The target is adenylosuccinate synthetase from a Myxococcales bacterium.

Target sequence: MGWLDIPVLKYTNLINGFDTLALCKIDKLDNLPEIKVCVAYELDGEVIDYFPNTEELERVKPVYETLPGWMCSTKEIRRLEDLPENAKKYIKTIEELVGTTVGYVGVGPDREELAV

Starting nanobody, numbered sequentially along the chain: QVQLVESGGGLVRTGGSLRLSCAASGSTLTHYLIKWYRQAPGLQREWIATILPLGGLKYASSVEGRFTGSRENEETVYLYLNNLEPEDTAVYYCEVYNYAKGETYWGQGTQVTVSS

Here is the predicted structure of the unmutated complex.
């Protein structure tokens, strides 16, 4: 049930300076007609544009937007270009929101089940 | 560097309509978090609308049903003001937040004056 959280990814990426993102287990999304992405946080009735501190983080509400699902299996795919159209759109959207390219995605429970 | 210019303000009678715009130069506004604020003389700045990165819309209760935000192209967002009342008189500002760079930009504001 954990949806991708853009504010966390952006915050973590800024702190650690990663050149490439890795997305885990996108195969868990294969059968969803819509995919939620947390695009912002809301604090005290207003969407905030900063990453909240520890006290604020206990009070924020995630703000979700949706992307279309792909409704097919990704588990046999090993190259990013072979992913379904909507999975490629999902990845591209994440890249644009975070500002970092996605280098590989997990498509199964095994660490070696990757699309690169 | 992104520069923002609000426009479309003016003098209008009660019940009238205006379209405000917030135009960017030097960048697109695709997938930015965009907020509209207003400030009447002697009052604090008031949040009125948010356009989420994927197009979702949120409004303050004071303007919901009367104002509509829109992201119509890559460089410009709009705020449609309908059924205007004298208490809507204020300078209207847009604020744009780029998640990828962690940067916030403001425009200079556009004056809306609603006469009885």
């Amino acid at each position: 049930m954990g949806w991708l959280d853009i504010p966390v990814l952006k915050y973590t990426n800024l702190i650690n300076g990663f050149d490439t993102l890795a997305l885990c287990k996108i195969d868990k999304l294969d059968n969803l007609p819509e995919i939620k992405v947390c695009v912002a946080y809301e604090l005290d009735g207003e969407v905030i544009d900063y990453f909240p501190n520890t006290e604020e983080l206990e009070r924020v509400k995630p703000v979700y937007e949706t992307l279309p699902g792909w409704m097919c299996s990704t588990k046999e795919i090993r190259r990013l270009e072979d992913l379904p159209e909507n999975a490629k759109k999902y990845i591209k959207t994440i890249e644009e929101l975070v500002g970092t390219t996605v280098g590989y995605v997990g498509v199964g429970p095994d660490r070696e089940e990757l699309a690169v | 560097q992104v520069q923002l210019v609000e426009s479309g303000g003016g003098l209008v009678r009660t019940g009238g309509s205006l379209r405000l715009s917030c135009a960017a130069s030097g960048s697109t506004l695709t997938h930015y978090l965009i907020k509209w604020y207003r400030q009447a003389p002697g009052l604090q700045r008031e949040w009125i609308a948010t356009i989420l990165p994927l197009g979702g819309l949120k409004y303050a209760s004071s303007v919901e049903g009367r104002f509509t935000g829109s992201r119509e192209n890559e460089e410009t967002v709009y705020l449609y003001l309908n059924n205007l009342e004298p208490e809507d008189t204020a300078v209207y500002y847009c604020e744009v937040y780029n998640y990828a760079k962690g940067e916030t930009y403001w425009g200079q504001g556009t004056q809306v004056t609603v006469s009885s």

All structures and binding effects described here are computed, and none has been measured.

## Trial 1

L52K/L54Y/Y99D makes predicted binding much weaker, and no reliable bound structure emerges. In the starting binder, CDR2 residue Leu52 rests on target Val47, Val63 and Glu65, and Leu54 on target Glu65, Leu67 and Thr93. CDR3 residue Tyr99 lies against target Lys10 and hydrogen-bonds to it and to the Val39 backbone. Placing a charge between valines could be costly, but the three effects cannot be separated.

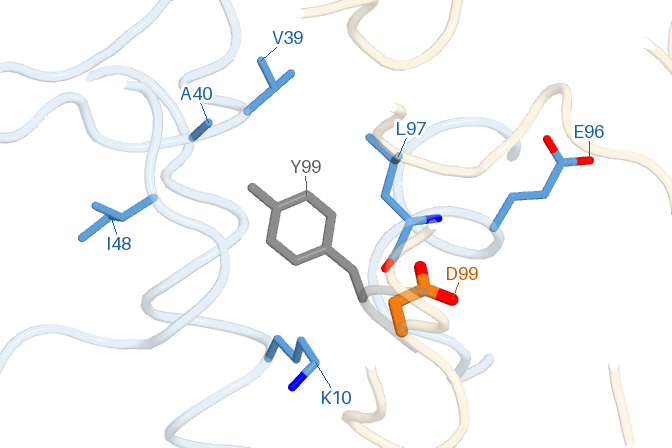
Y99D is overlaid on the earlier pose near target Lys10, Val39 and Leu97, with the old side chain gray, the new one orange and target residues blue. Throughout, dashed lines are the polar contacts of just the one model drawn; the text counts only contacts that most of the models share.

## Trial 2

With K35L/T50W/L52H, the modelled interaction becomes far weaker and the binder's placement uncertain. Binder Lys35, in CDR1, forms a salt bridge with target Glu46 and a hydrogen bond to the Val47 backbone, and a leucine side chain can do neither. Binder Thr50 and Leu52 both touch that same valine, so rings at these positions may crowd it.

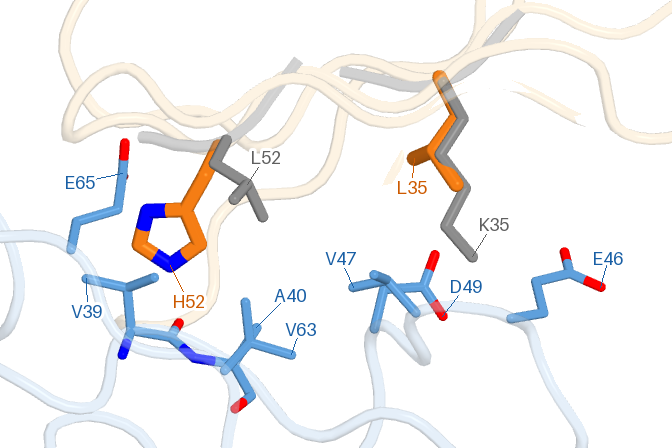
L52H and K35L are superimposed on the earlier pose beside target Glu46, Val47 and Val63.

## Trial 3

G56T/K58R leaves predicted binding essentially unchanged. In CDR2, Thr56 keeps the glycine's backbone hydrogen bond to target Glu65 and adds further hydrogen bonding and packing there. Arg58 preserves the lysine's salt bridge with target Glu42 but loses its packing on Val47 and Val63. Binder Tyr97 also loses its hydrogen bond to the target Asp49 backbone. Gains and losses may cancel.

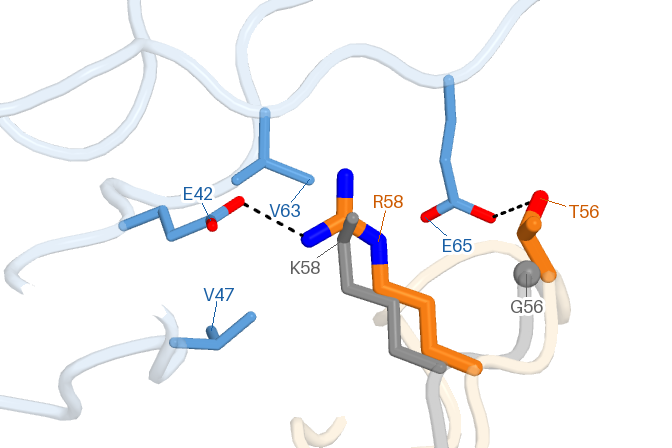
K58R and G56T are shown with target Glu42, Val47, Val63 and Glu65.

## Trial 4

Predicted binding is weaker after L54V/A100V. Binder Val54 retains its contacts with target Glu65 but no longer reaches Leu67 or Thr93, suggesting that leucine's length is useful. Position 100, in CDR3, only grazes the target with either side chain. The salt bridge from binder Lys58 to target Glu42 is among the interactions lost elsewhere.

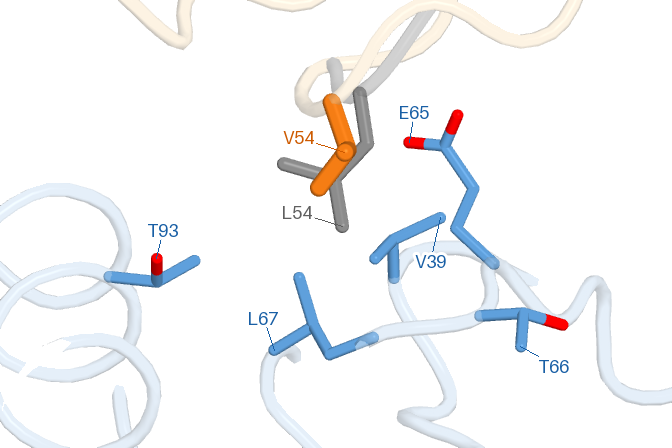
L54V is shown near target Glu65, Leu67 and Thr93.

## Trial 5

L52W/L54Y greatly weakens the modelled interaction, leaving no dependable pose. Both binder leucines fit against the target strand bearing Val63, Glu65 and Leu67. Their replacements remain largely hydrophobic, so the likelier problem is the size and rigidity of the rings, at either position or both.

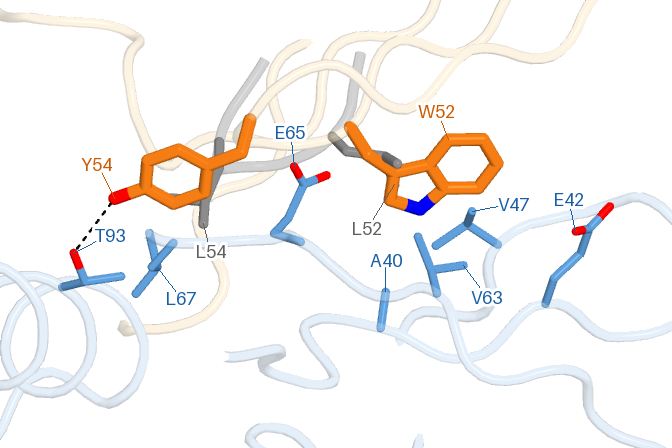
L54Y and L52W appear with target Val47, Val63, Glu65 and Leu67.

## Trial 6

L52M/E95D/T104S gives weaker predicted binding. Binder Met52, flexible and nonpolar, reproduces the leucine's packing on target Val47, Val63 and Glu65. In CDR3, Asp95 still puts a negative charge near target Asp49, and Ser104 loses the threonine's marginal contact with that residue. Binder Tyr97 and Tyr99 lose their hydrogen bonds to the target, so the cost may lie in a shifted CDR3.

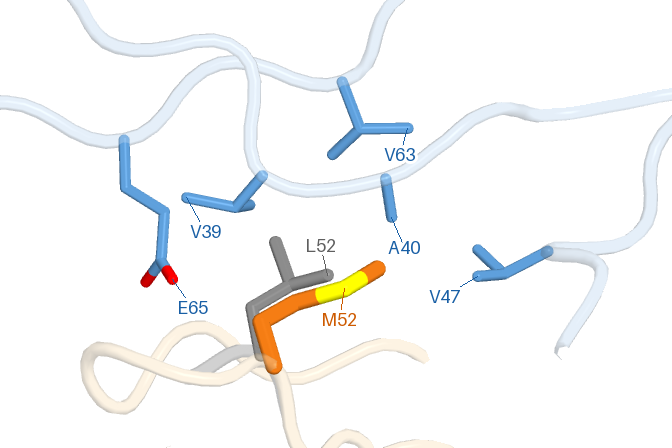
L52M is drawn among target Val39, Val47, Val63 and Glu65.

## Trial 7

For K35H/L52H, predicted binding is much weaker and no convincing complex forms. Histidine is shorter than lysine and mostly uncharged, making it an unlikely substitute in the salt bridge from binder position 35 to target Glu46. At binder position 52, it brings a polar ring to the target valines. Either change could be responsible.

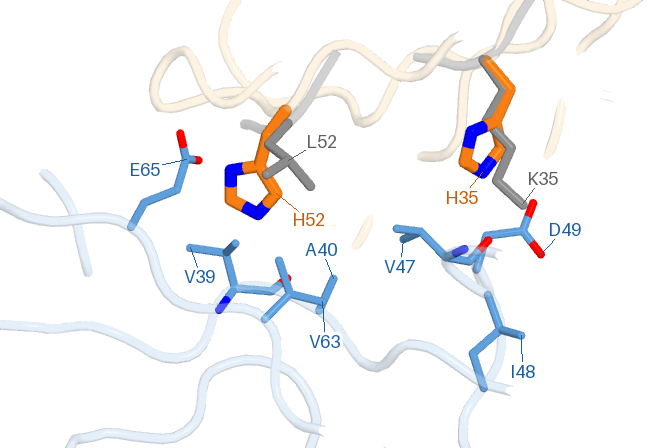
L52H and K35H are laid onto the earlier pose near target Val47, Asp49 and Val63.

## Trial 8

The modelled interaction gets weaker with H31Y/P53T. In CDR1, Tyr31 gives up the histidine's hydrogen bond to target Glu96 but extends its packing from Glu96 and Leu97 to Thr93 on the same helix. In CDR2, Thr53 gains hydrogen bonds to target Glu65 and keeps the proline's contact with Leu97, but loses that with Val39. Binder Tyr99 also stops packing against target Lys10. The new polar contacts apparently do not make up for the losses.

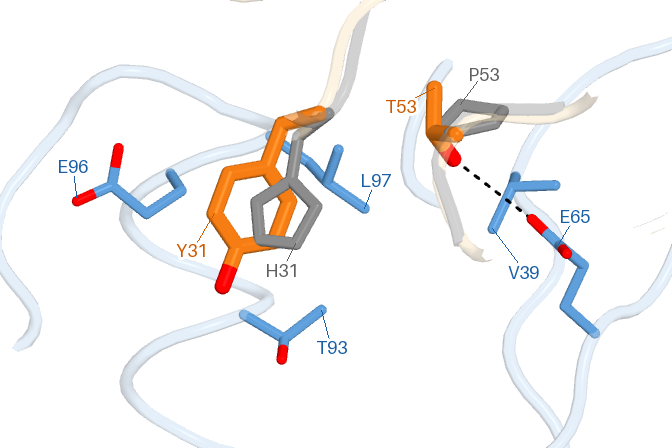
H31Y and P53T are shown with target Val39, Glu65, Thr93, Glu96 and Leu97.

## Trial 9

P53K/N98Q makes no appreciable difference to predicted binding. Binder Lys53 still packs on target Val39 and Leu97, and adds a salt bridge with Asp49 and hydrogen bonds to Val39 and Glu65. However, it sits near the like charge of target Lys10, while binder Tyr37, Trp47 and Lys58 lose interactions with target Glu46 or Glu42, perhaps offsetting the gains. Binder position 98 contributes little contact as either residue.

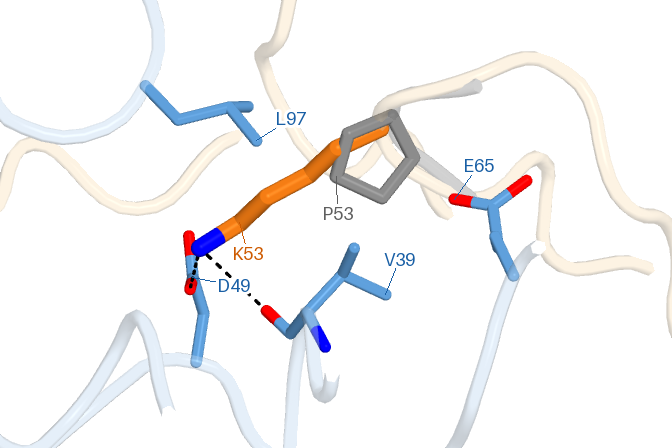
P53K is shown amid target Val39, Asp49, Glu65 and Leu97.

## Trial 10

After P53Y/Y99D, the modelled interaction is about as strong as that of the running best. Binder Tyr53 maintains the packing on target Val39 and Leu97 and hydrogen-bonds to Lys10 and Glu65. Binder Asp99 exchanges the tyrosine's contacts for a salt bridge with target Lys10. Aspartate can therefore be accommodated, at least alongside Tyr53, which points toward the leucine mutations as the problem in trial 1.

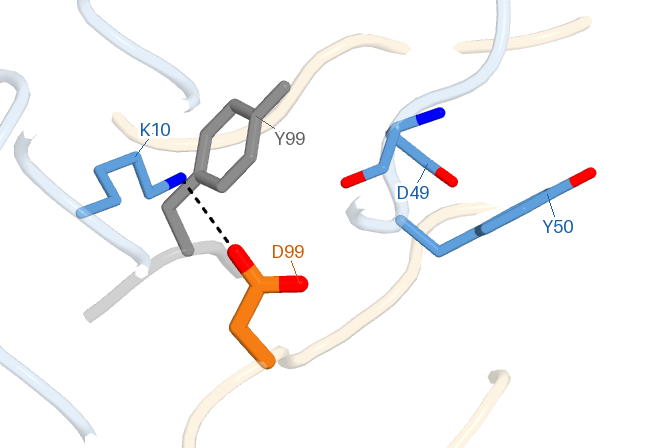
Y99D is shown near target Lys10, Asp49 and Tyr50, with the old binder laid onto the new pose.

## Trial 11

L52I/Y99T sharply weakens predicted binding, and the complex can no longer be modelled with confidence. Isoleucine matches leucine in size but branches closer to the backbone, which may fit poorly against target Val47 and Val63. Threonine at binder position 99 lacks the tyrosine's reach toward the target Val39 backbone. Neither explanation is tested alone.

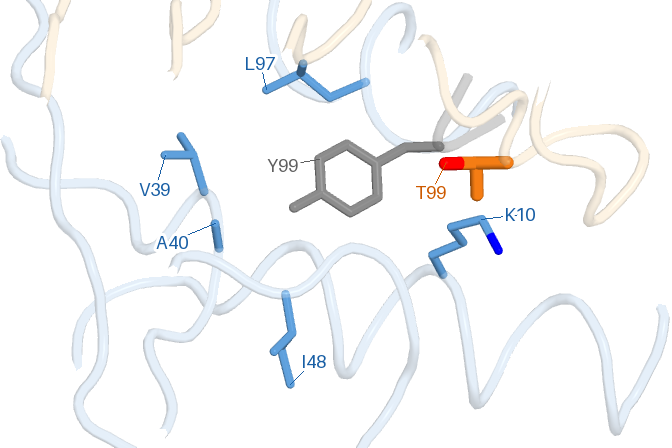
Y99T is overlaid on the earlier pose beside target Lys10, Val39 and Leu97.

## Trial 12

K35F/L52R/G56R yields a far weaker modelled interaction with no trustworthy pose. Binder Phe35 cannot form the lysine's salt bridge with target Glu46. The arginines might seem suited to target Glu65, but binder position 52 also faces valines, where a large charged group is probably unwelcome.

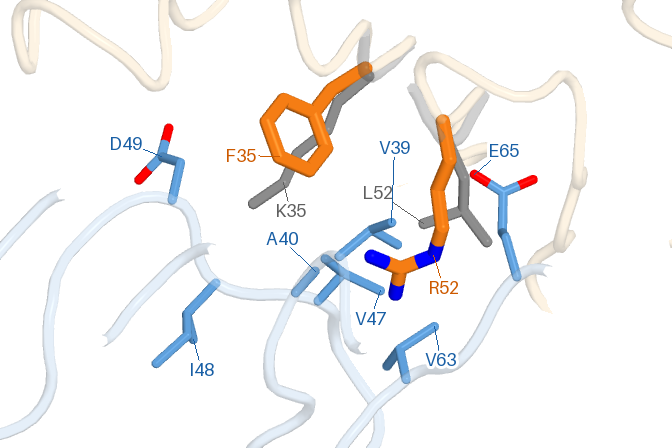
K35F and L52R are superimposed on the earlier pose near target Val47, Val63 and Glu65.

## Trial 13

Predicted binding is much weaker with K35W/L52Y/Y99L, and the binding mode is unresolved. Large rings replace binder Lys35 and Leu52, both of which contact target Val47, and may not fit there. Binder Leu99 also lacks a hydroxyl to offer the target Val39 backbone. The starting design remains the running best.

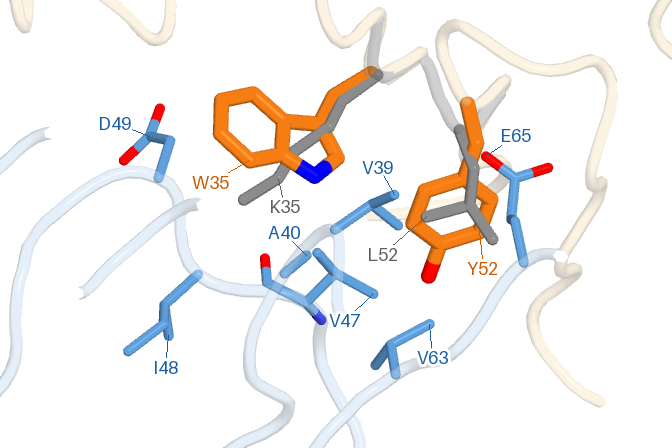
L52Y and K35W are placed on the earlier pose beside target Val47, Asp49 and Val63.

## Trial 14

G56T/L57T/Y99W makes predicted binding stronger, and all three mutations are carried forward. Binder Thr56 again adds hydrogen bonding and packing at target Glu65, while position 57 makes no consistent contact before or after. Binder Trp99 trades the tyrosine's hydrogen bonds for broad packing on target Pro7, Lys10, Tyr11, Tyr50 and Phe51, a largely nonpolar surface suited to an indole ring. These additions plausibly outweigh the lost interactions of binder Tyr37, Trp47 and Lys58 with target Glu46 or Glu42, although no single mutation can be credited.

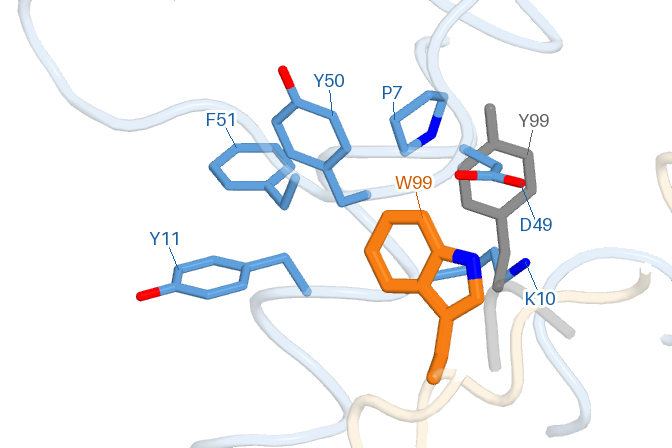
Y99W is shown with target Pro7, Lys10, Tyr11, Tyr50 and Phe51, with the old binder laid onto the new pose.

## Trial 15

Relative to the new running best, T50W/G55S/T56I has far weaker predicted binding and no credible pose. Binder Ile56 lacks the hydroxyl available to target Glu65, and Ser55 may distort a glycine backbone that hydrogen-bonds to the same glutamate. Binder Trp50, also present in trial 2, may be too large beside target Val47.

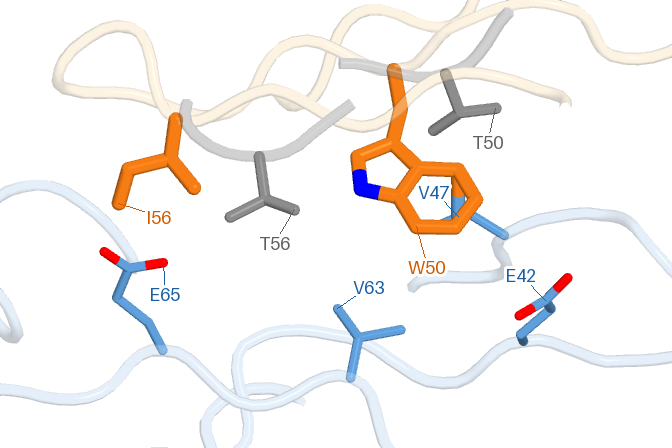
T50W and T56I are shown with target Glu42, Val47, Val63 and Glu65.

## Trial 16

H31F/W99Y strengthens the modelled interaction, and this variant becomes the running best. Binder Phe31 loses the histidine's hydrogen bond to target Glu96 but covers Thr93, Glu96 and Leu97. The restored binder Tyr99 recovers its hydrogen bonds to target Lys10 and Val39 and packs on both, as well as Ile6 and Leu97. Binder Trp47 and Lys58 re-engage target Glu46 and Glu42, and binder Leu33 now touches target Val47. Tyr31 made similar helix contacts in trial 8, where predicted binding was weaker, so that packing alone does not explain the gain.

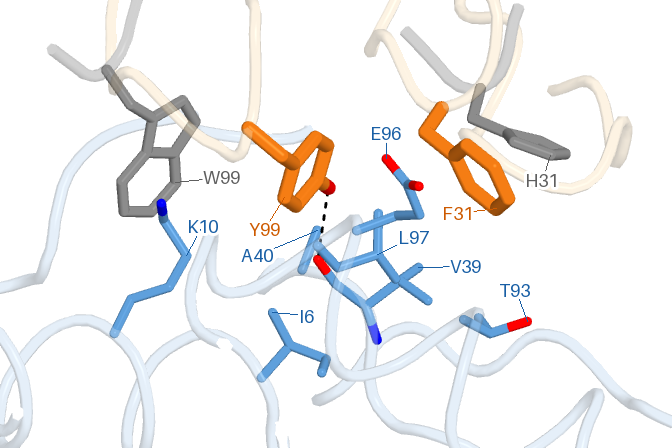
W99Y and H31F are shown near target Ile6, Lys10, Val39, Thr93, Glu96 and Leu97, with the old binder laid onto the new pose.

## Final design and target preferences

The best design overall carries H31F/G56T/L57T, with a confidently modelled interface and much stronger predicted binding than the start.

Final sequence: QVQLVESGGGLVRTGGSLRLSCAASGSTLTFYLIKWYRQAPGLQREWIATILPLGTTKYASSVEGRFTGSRENEETVYLYLNNLEPEDTAVYYCEVYNYAKGETYWGQGTQVTVSS

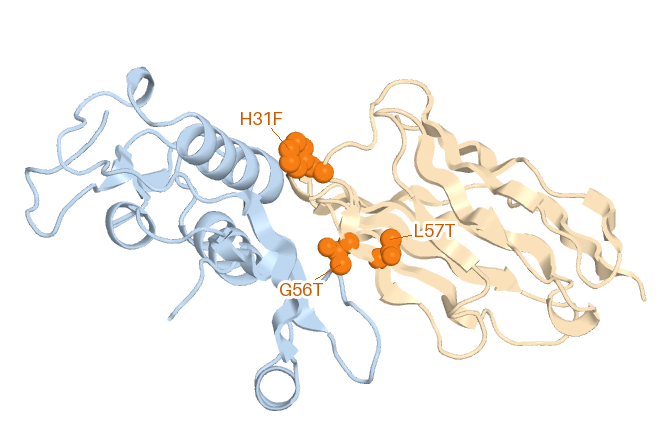
The final complex is shown with the target pale blue, the binder pale orange and side chains that differ from the start as orange spheres.

The predictions favor a closely fitted CDR2. Binder Leu52 covers target Val39, Val63 and Glu65, Leu54 reaches Leu67 and Thr93, and a small Thr50 meets Val47. Target Glu65 takes backbone hydrogen bonds from binder positions 54 to 56, favoring retention of Gly55, with threonine adding side-chain contact at 56.

On the target's helices, the predictions favor aromatic residues: binder Phe31 against Thr93, Glu96 and Leu97, and Tyr99 against Ile6 and Lys10. They also favor keeping binder Lys35 for the target Val47 backbone and Lys58 for target Glu42. Binder positions 53 and 99 appear more adaptable, accepting some polar or charged replacements without a net gain.

The changes to avoid, as inferred from combined mutations, are replacing binder Leu52 or Lys35, putting tryptophan at 50, and shortening or enlarging Leu54. Every variant at position 52 has weaker predicted binding, and only the methionine variant retains a defined pose.